# Reading the interface between a minibinder and VirK

The surface that this binder covers on the VirK protein of Legionellaceae is a set of strands bordered by loops, with hydrophobic side chains lying among charged and polar ones. The binder is a helical miniprotein of 91 residues. All structures and binding effects described here are computed, and only experiments could confirm them.

Target sequence: MRIWLLMAVGGVLLLSLNQTHALNNSNILVNFSQLVQAIENGDNVRAIIHFDNCLVKESASQTQKERRLEGATTRFNFTHFFHAQEKINDQLIDTVTTSMKIFIERPSGELLTFSGRLSVFEDNTATLHLDFFNPILHKHQLVLDWLCTISNGEDDNGLVLFNFF

Starting binder sequence: SVSHEFLLDLQIYFLIQSLSGVAAFARRKGLDPYDVLEAMKEALDDPEFRRELVAFNNRYGNQGFPPVTDDEAVRVFRNYREDLRIFLASQ

This is the structural model for those sequences.
Amino acid sequence: MRIWLLMAVGGVLLLSLNQTHALNNSNILVNFSQLVQAIENGDNVRAIIHFDNCLVKESASQTQKERRLEGATTRFNFTHFFHAQEKINDQLIDTVTTSMKIFIERPSGELLTFSGRLSVFEDNTATLHLDFFNPILHKHQLVLDWLCTISNGEDDNGLVLFNFF
Amino acid sequence: SVSHEFLLDLQIYFLIQSLSGVAAFARRKGLDPYDVLEAMKEALDDPEFRRELVAFNNRYGNQGFPPVTDDEAVRVFRNYREDLRIFLASQ
């Protein structure tokens, strides 16, 4: 997936209009309740995460904290999600989780696995865990952990949720 | 001139972006991607860069045991260069 192409056009909504109705501000889900309502309704929801607008978790490497991945993004969808109340610090917190794992073969022939887990919480915060694992070296070449917040369309928050219905 | 810091940062972009995205990142920094290929090749012959490369890979995101070796870090970086070379040649 070409993350830079998505960044260059200010998001996916302006370029994907050939076969769908034009995206506008009304297609942006601005909070957790709207996300839950959309995915439970079976809507086609996609997330774009702008890494440089999220906070680096304390568990992440110091190098990640010091590097602002300028212009980089990633995408998630909610085709397969888990919606449940999770017990966190003795509180039940409503949570939506989606994950992905894909196998990447590079032009050089090197193999890499990419694993991603996005958990969105009722307070409009989200955690993103990315793991780029090299199965040949048996090494985690890059592990990234962010704390993001759902964007309301008028702020700099890093998690933007689009409803494609 | 292509700095060691840029080449270390480029590793992250090789993982999180497409190869066209890596080339675009270089161009946004005012660099010709073919000059980046040459800089990567020259950097692998520089003992200081090799030490920085190993340190970077052991600090950045590496959750594995044992630590990354010199040979492993060099092989991965050389494979990144080869990936970019193949991509550019295919354009």
């Amino acid at each position: 997936m070409r993350i830079w192409l998505l960044m260059a056009v200010g998001g996916v909504l302006l370029l994907s209009l050939n076969q769908t109705h034009a995206l506008n501000n009304s297609n942006i889900l601005v909070n957790f309740s709207q996300l839950v309502q959309a995915i439970e309704n079976g809507d086609n929801v996609r997330a774009i995460i702008h890494f440089d607008n999220c906070l680096v978790k304390e568990s992440a490497s110091q190098t990640q904290k010091e590097r602002r991945l300028e212009g980089a993004t990633t995408r998630f969808n909610f085709t397969h999600f888990f919606h449940a109340q999770e017990k966190i610090n003795d509180q039940l917190i409503d949570t939506v989780t989606t994950s992905m794992k894909i196998f990447i073969e590079r032009p050089s022939g090197e193999l890499l696995t990419f694993s991603g887990r996005l958990s969105v919480f009722e307070d409009n915060t989200a955690t993103l865990h990315l793991d780029f694992f090299n199965p040949i070296l048996h090494k985690h070449q890059l592990v990234l952990d962010w704390l993001c917040t759902i964007s309301n369309g008028e702020d700099d928050n890093g998690l933007v949720l689009f409803n494609f219905f | 001139s292509v700095s060691h810091e840029f080449l270390l940062d480029l590793q992250i972009y090789f993982l999180i972006q497409s190869l066209s995205g890596v080339a675009a990142f270089a161009r946004r920094k005012g660099l010709d991607p073919y000059d980046v290929l040459e800089a990567m090749k020259e950097a692998l012959d520089d003992p200081e860069f090799r030490r920085e490369l190993v340190a970077f890979n052991n600090r950045y995101g590496n959750q594995g045991f044992p630590p990354v070796t010199d040979d492993e870090a060099v092989r991965v970086f050389r494979n990144y260069r080869e990936d970019l070379r193949i991509f550019l040649a295919s354009q």

Each mutant is made from, and compared with, the parent sequence, meaning the best design up to that point.

## Helix 1 and its surroundings

In silico, I12Q/G21Q should raise affinity for the target greatly. On binder helix 1, I12 rests against target L69, while Q12 keeps that contact and also reaches target R67 and L142. On helix 2, G21 has no steady partner and Q21 only grazes target T73. Elsewhere, binder I16 gains packing with target L142, binder R59 with target T63, and binder N57 forms a hydrogen bond to target Q141. A longer side chain with a polar tip plausibly suits a spot where leucines meet an arginine, but neither mutation can be credited alone. Both enter the parent sequence.

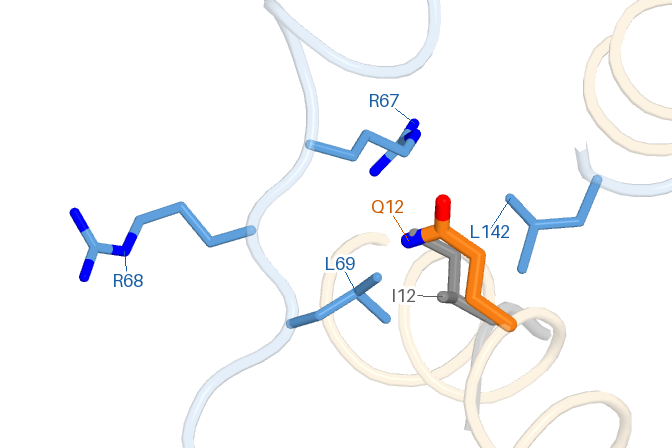
I12Q beside target R67, R68, L69 and L142, with the old side chain gray, the new one orange and target residues blue. Dashes in these pictures mark polar contacts in a single prediction; the text follows the consensus of the predictions, so the two can differ.

With D9E, predicted affinity falls steeply. D9, on binder helix 1, forms a salt bridge with target R67, whereas E9 merely brushes target R68, and binder R59 also leaves target T63. The charge is the same, so the extra methylene may place it awkwardly, though the lost contacts need not account for so large a drop. The parent keeps D9.

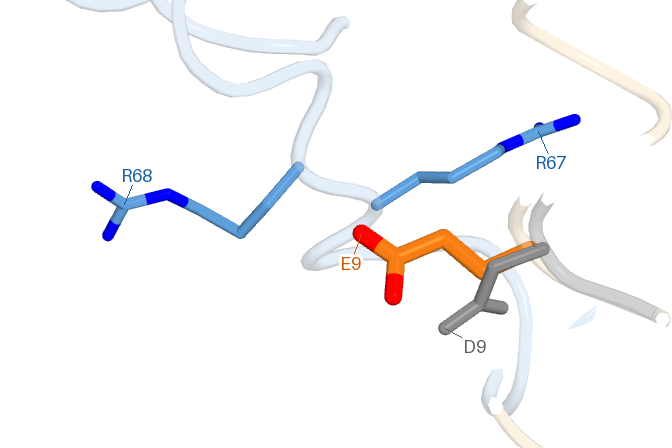
D9E beside target R67 and R68.

## Helices 5 and 4

Following I86Y, the modelled complex shows impaired binding. Isoleucine and tyrosine both sit against target P107 from binder helix 5, but the neighbours suffer: binder D83 loses its salt bridge to target R106, and binder N79 loses a backbone hydrogen bond to target S108 and packing with target E110. The larger ring may nudge this stretch of helix out of place. I86 stays.

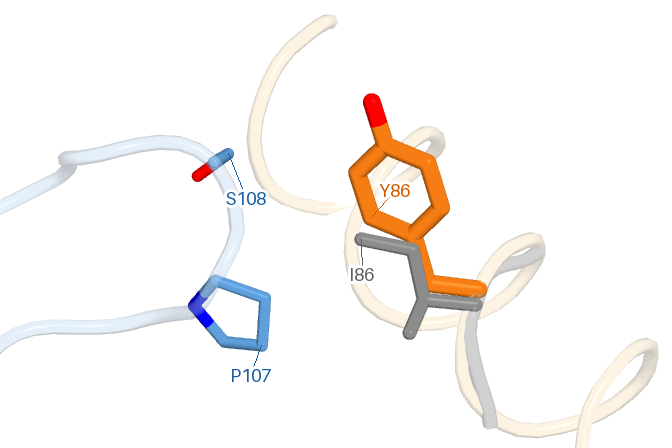
I86Y beside target P107 and S108.

In silico, R59W should lower affinity sharply. R59, on binder helix 4, lies against target T63 and donates a hydrogen bond to the backbone of target Q141. Tryptophan touches target T63 and R67 but does not make that bond. Hydrogen bonds from binder Y60 and N62 to target V143 and K139, respectively, also disappear. Some packing is gained elsewhere, but it apparently cannot replace these polar links, and R59 is retained.

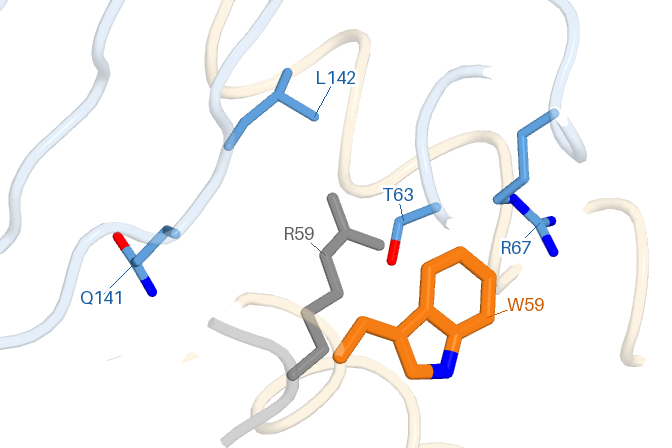
R59W among target T63, R67, Q141 and L142.

## The loop before helix 5 and the patch around target F132

With V68W, affinity is expected to increase. In this binder loop, valine contacts target L137 and K139, while tryptophan contacts K139 and Q141. Nearby, binder Q63 and F65 settle onto target H140, and F65 also meets target F133. The broad indole may seat the loop better, outweighing losses that include the hydrogen bond from binder N57 to target Q141. W68 joins the parent sequence.

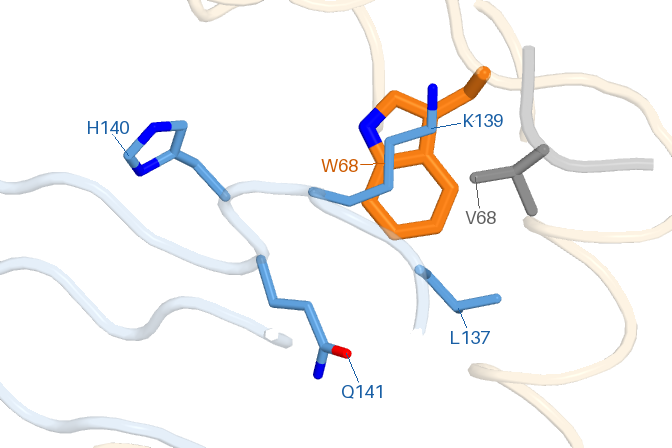
V68W beside target L137, K139, H140 and Q141.

Following L15R/F65G, predicted binding is weaker. L15, on binder helix 1, nestles against target F132, Q141 and L142. Arginine keeps those partners and adds a hydrogen bond to the Q141 backbone. In the binder loop, glycine gives up the contacts of F65 with target F133, H138 and H140. Binder Q12 also loses target L142, and binder I16 loses target F132. A charge in a hydrophobic patch or a more flexible loop could be responsible, and neither mutation is kept.

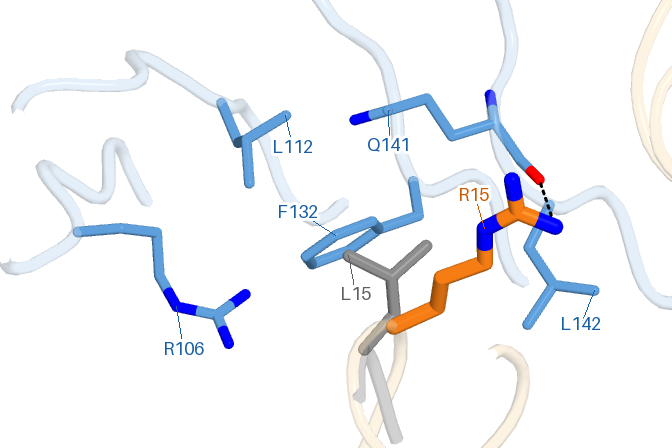
L15R among target R106, L112, F132, Q141 and L142.

In silico, L15Y/F65H should lower affinity considerably. Binder Y15 retains the leucine's contacts, adding target L112 and a hydrogen bond to target Q141. Binder H65 packs against and hydrogen-bonds to target H140, but lets go of target F133 and H138. Binder Y60 meanwhile stops packing against target L142 and V143. The new hydrogen bonds seem not to compensate for a poorer fit, although this pair cannot tell us which mutation is costly. The parent is unchanged.

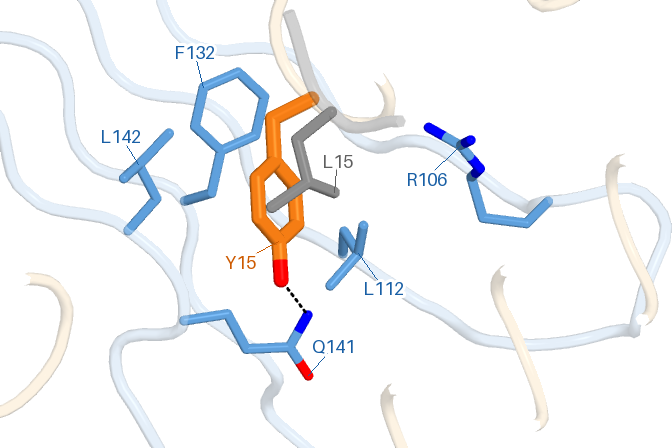
L15Y among target R106, L112, F132, Q141 and L142.

With F65S alone, affinity is predicted to rise. The binder's phenylalanine contacts target F133, H138 and H140, while serine only skims target K139. Binder E72 now meets target L137. Binder Y60 shifts its packing from target L142 and V143 to target R67, and its hydrogen bond with V143 becomes backbone to backbone. The benefit may therefore be indirect, with a small polar residue letting neighbouring segments settle. S65 is carried forward.

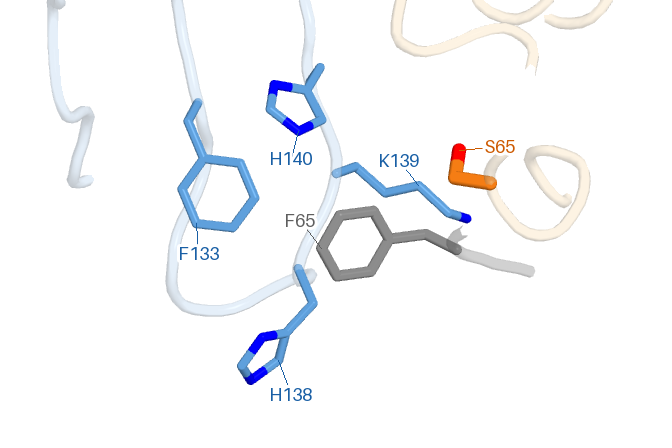
F65S beside target F133, H138, K139 and H140.

Following L15F, the computed complex shows severely impaired binding. Phenylalanine touches target F132, Q141 and L142, as leucine does, and adds target L112, but binder I16 loses contact with target L142. Since both side chains are hydrophobic, the likely problem is shape, with the rigid ring disturbing the packing next door. L15 remains.

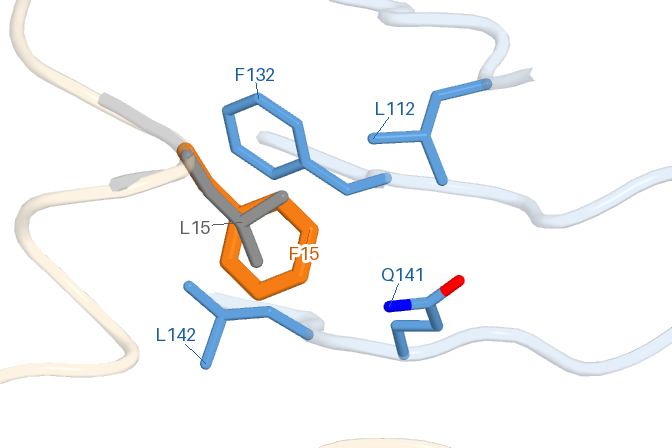
L15F among target L112, F132, Q141 and L142.

## Around the target's charged residues

In silico, D9Q should leave affinity about the same. The salt bridge from binder D9 to target R67 disappears, glutamine finds no steady partner, and binder Y60 stops packing against R67. That bridge thus appears dispensable in this parent, which cautions against blaming its loss alone for the D9E result. With nothing gained, D9 stays.

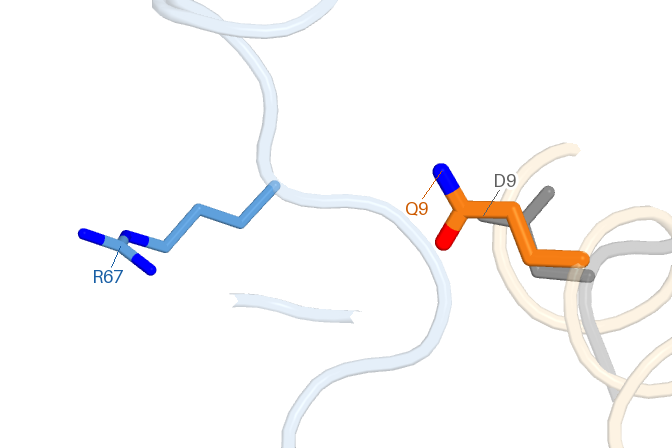
D9Q beside target R67.

With F14Y, affinity is expected to decrease. F14, on binder helix 1, makes a backbone hydrogen bond to target R106, whereas Y14 hardly contacts that residue. Binder D83 also loses packing with R106, and binder Q12 with target L69. Accommodating the added hydroxyl may shift the helix enough to disturb these contacts. The parent keeps F14.

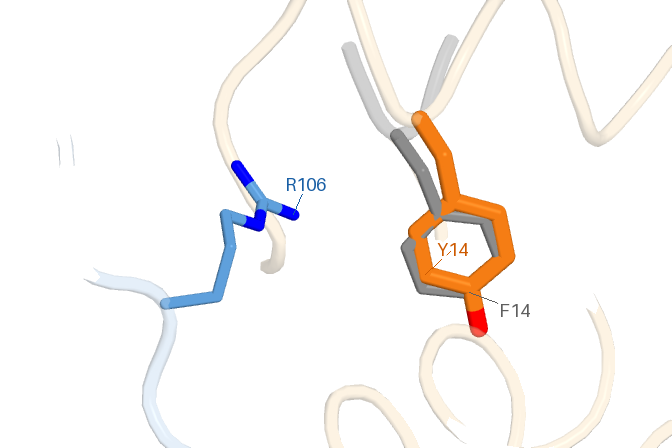
F14Y beside target R106.

Following R75W, predicted binding is far weaker. R75, on binder helix 5, forms a salt bridge with target E110 and lies against target L137, a natural use of arginine's charged tip and aliphatic stem. Tryptophan cannot supply the charge, which may matter, but the mutant cannot be placed reliably on the target, so its contacts offer no explanation. R75 is retained.

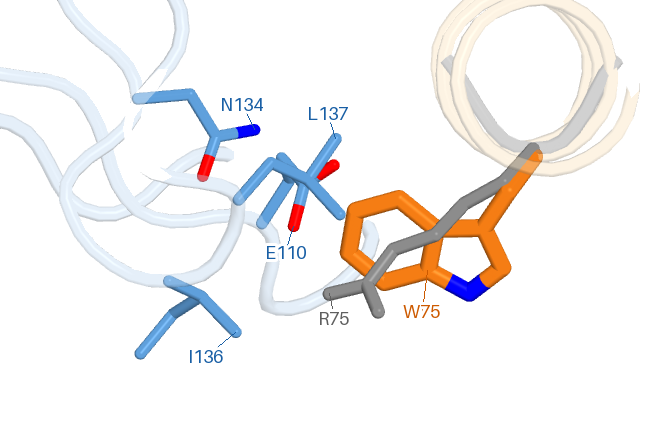
R75W, with the mutant laid onto the parent's pose, near target E110, N134, I136 and L137.

## Helix 1 and the binder loops

In silico, Q12Y should lower affinity. In the current parent, binder Q12 contacts target L69 and L142. Tyrosine keeps both, adds packing with target R67 and L144, and hydrogen-bonds to R67. These richer contacts do not explain the decline, although the ring may be too bulky for the site. Q12 stays.

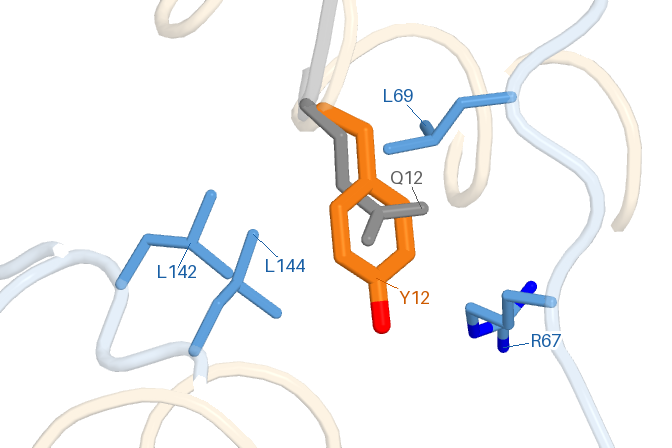
Q12Y among target R67, L69, L142 and L144.

With Q17L/Q63A, predicted affinity goes down. Binder Q17, just past helix 1, rests on target A72 and hydrogen-bonds to the backbone of target T73. Leucine's side chain cannot make that bond and only grazes A72. In the later binder loop, Q63 has no steady contact in this parent, while A63 touches target H140. Binder I16 also loses target F51. The missing hydrogen bond is a plausible cause, but the two mutations are not separated, and neither is kept.

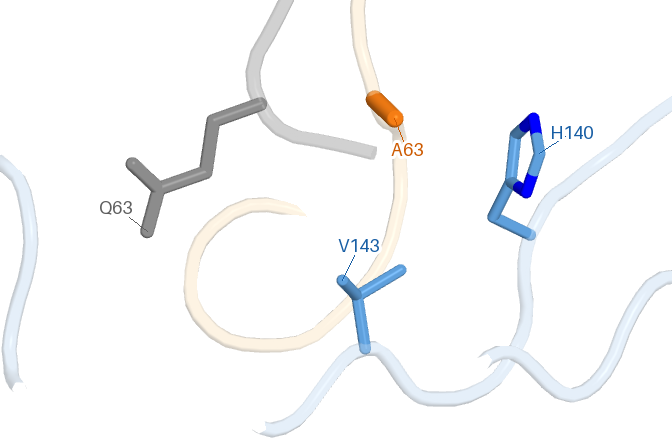
Q63A near target H140 and V143, with the parent binder laid onto the mutant's pose.

Following L15Y alone, the modelled complex binds much more weakly. Tyrosine again keeps the leucine's contacts with target F132, Q141 and L142, adding target L112 and a hydrogen bond to Q141. It is therefore costly even without F65H. Together with L15F, this suggests that an aromatic ring fits poorly here, with or without a hydroxyl. The parent keeps L15.

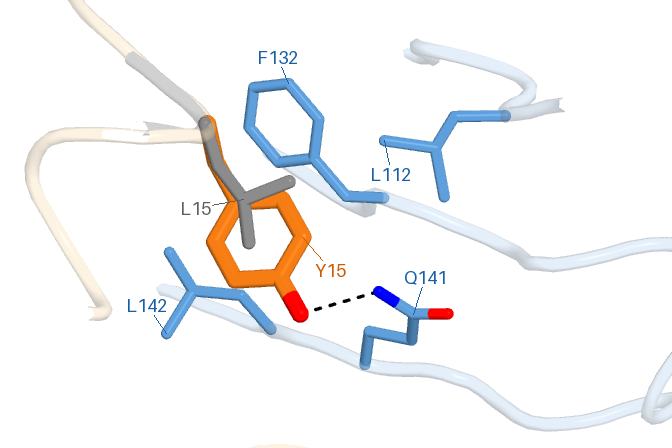
L15Y among target L112, F132, Q141 and L142.

## The interface as a whole

The best design in the series carries I12Q/G21Q/F65S/V68W. Its interface is modelled with confidence, and it is predicted to bind far better than the start.

Final binder sequence: SVSHEFLLDLQQYFLIQSLSQVAAFARRKGLDPYDVLEAMKEALDDPEFRRELVAFNNRYGNQGSPPWTDDEAVRVFRNYREDLRIFLASQ

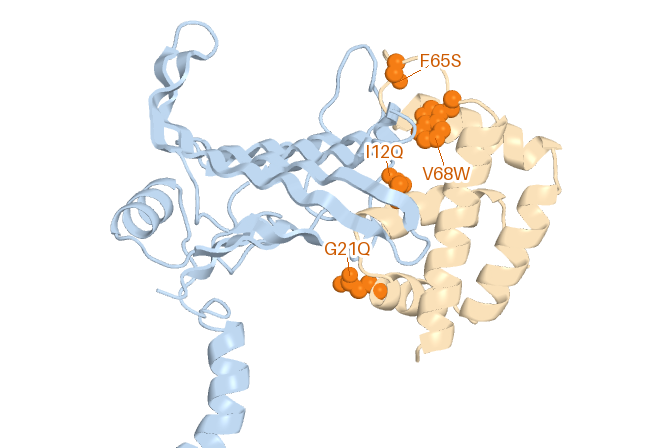
The whole final complex, with the target pale blue, the binder pale orange and side chains that differ from the start as orange spheres.

The predictions favor aliphatic packing from binder helix 1, with L15 and I16 covering target F51, L69, F132 and L142 between them. Beside them, binder position 12 does better with glutamine than tyrosine, and position 14 with phenylalanine than tyrosine. In the loop before helix 5, they favor a small polar serine at 65 and a broad tryptophan at 68, the latter lying against target L137, K139 and Q141.

Around this packing, the favored design keeps polar partners: binder Q17 for the backbone of target T73, binder R75 for target E110, and binder D83 for target R106 and S108. It also retains arginine at binder position 59 and isoleucine at 86, while position 9 tolerates glutamine but fares badly with glutamate. Above all, the predictions argue against introducing aromatic bulk at binder positions 12, 15, 59, 75 and 86, even where the ring adds contacts.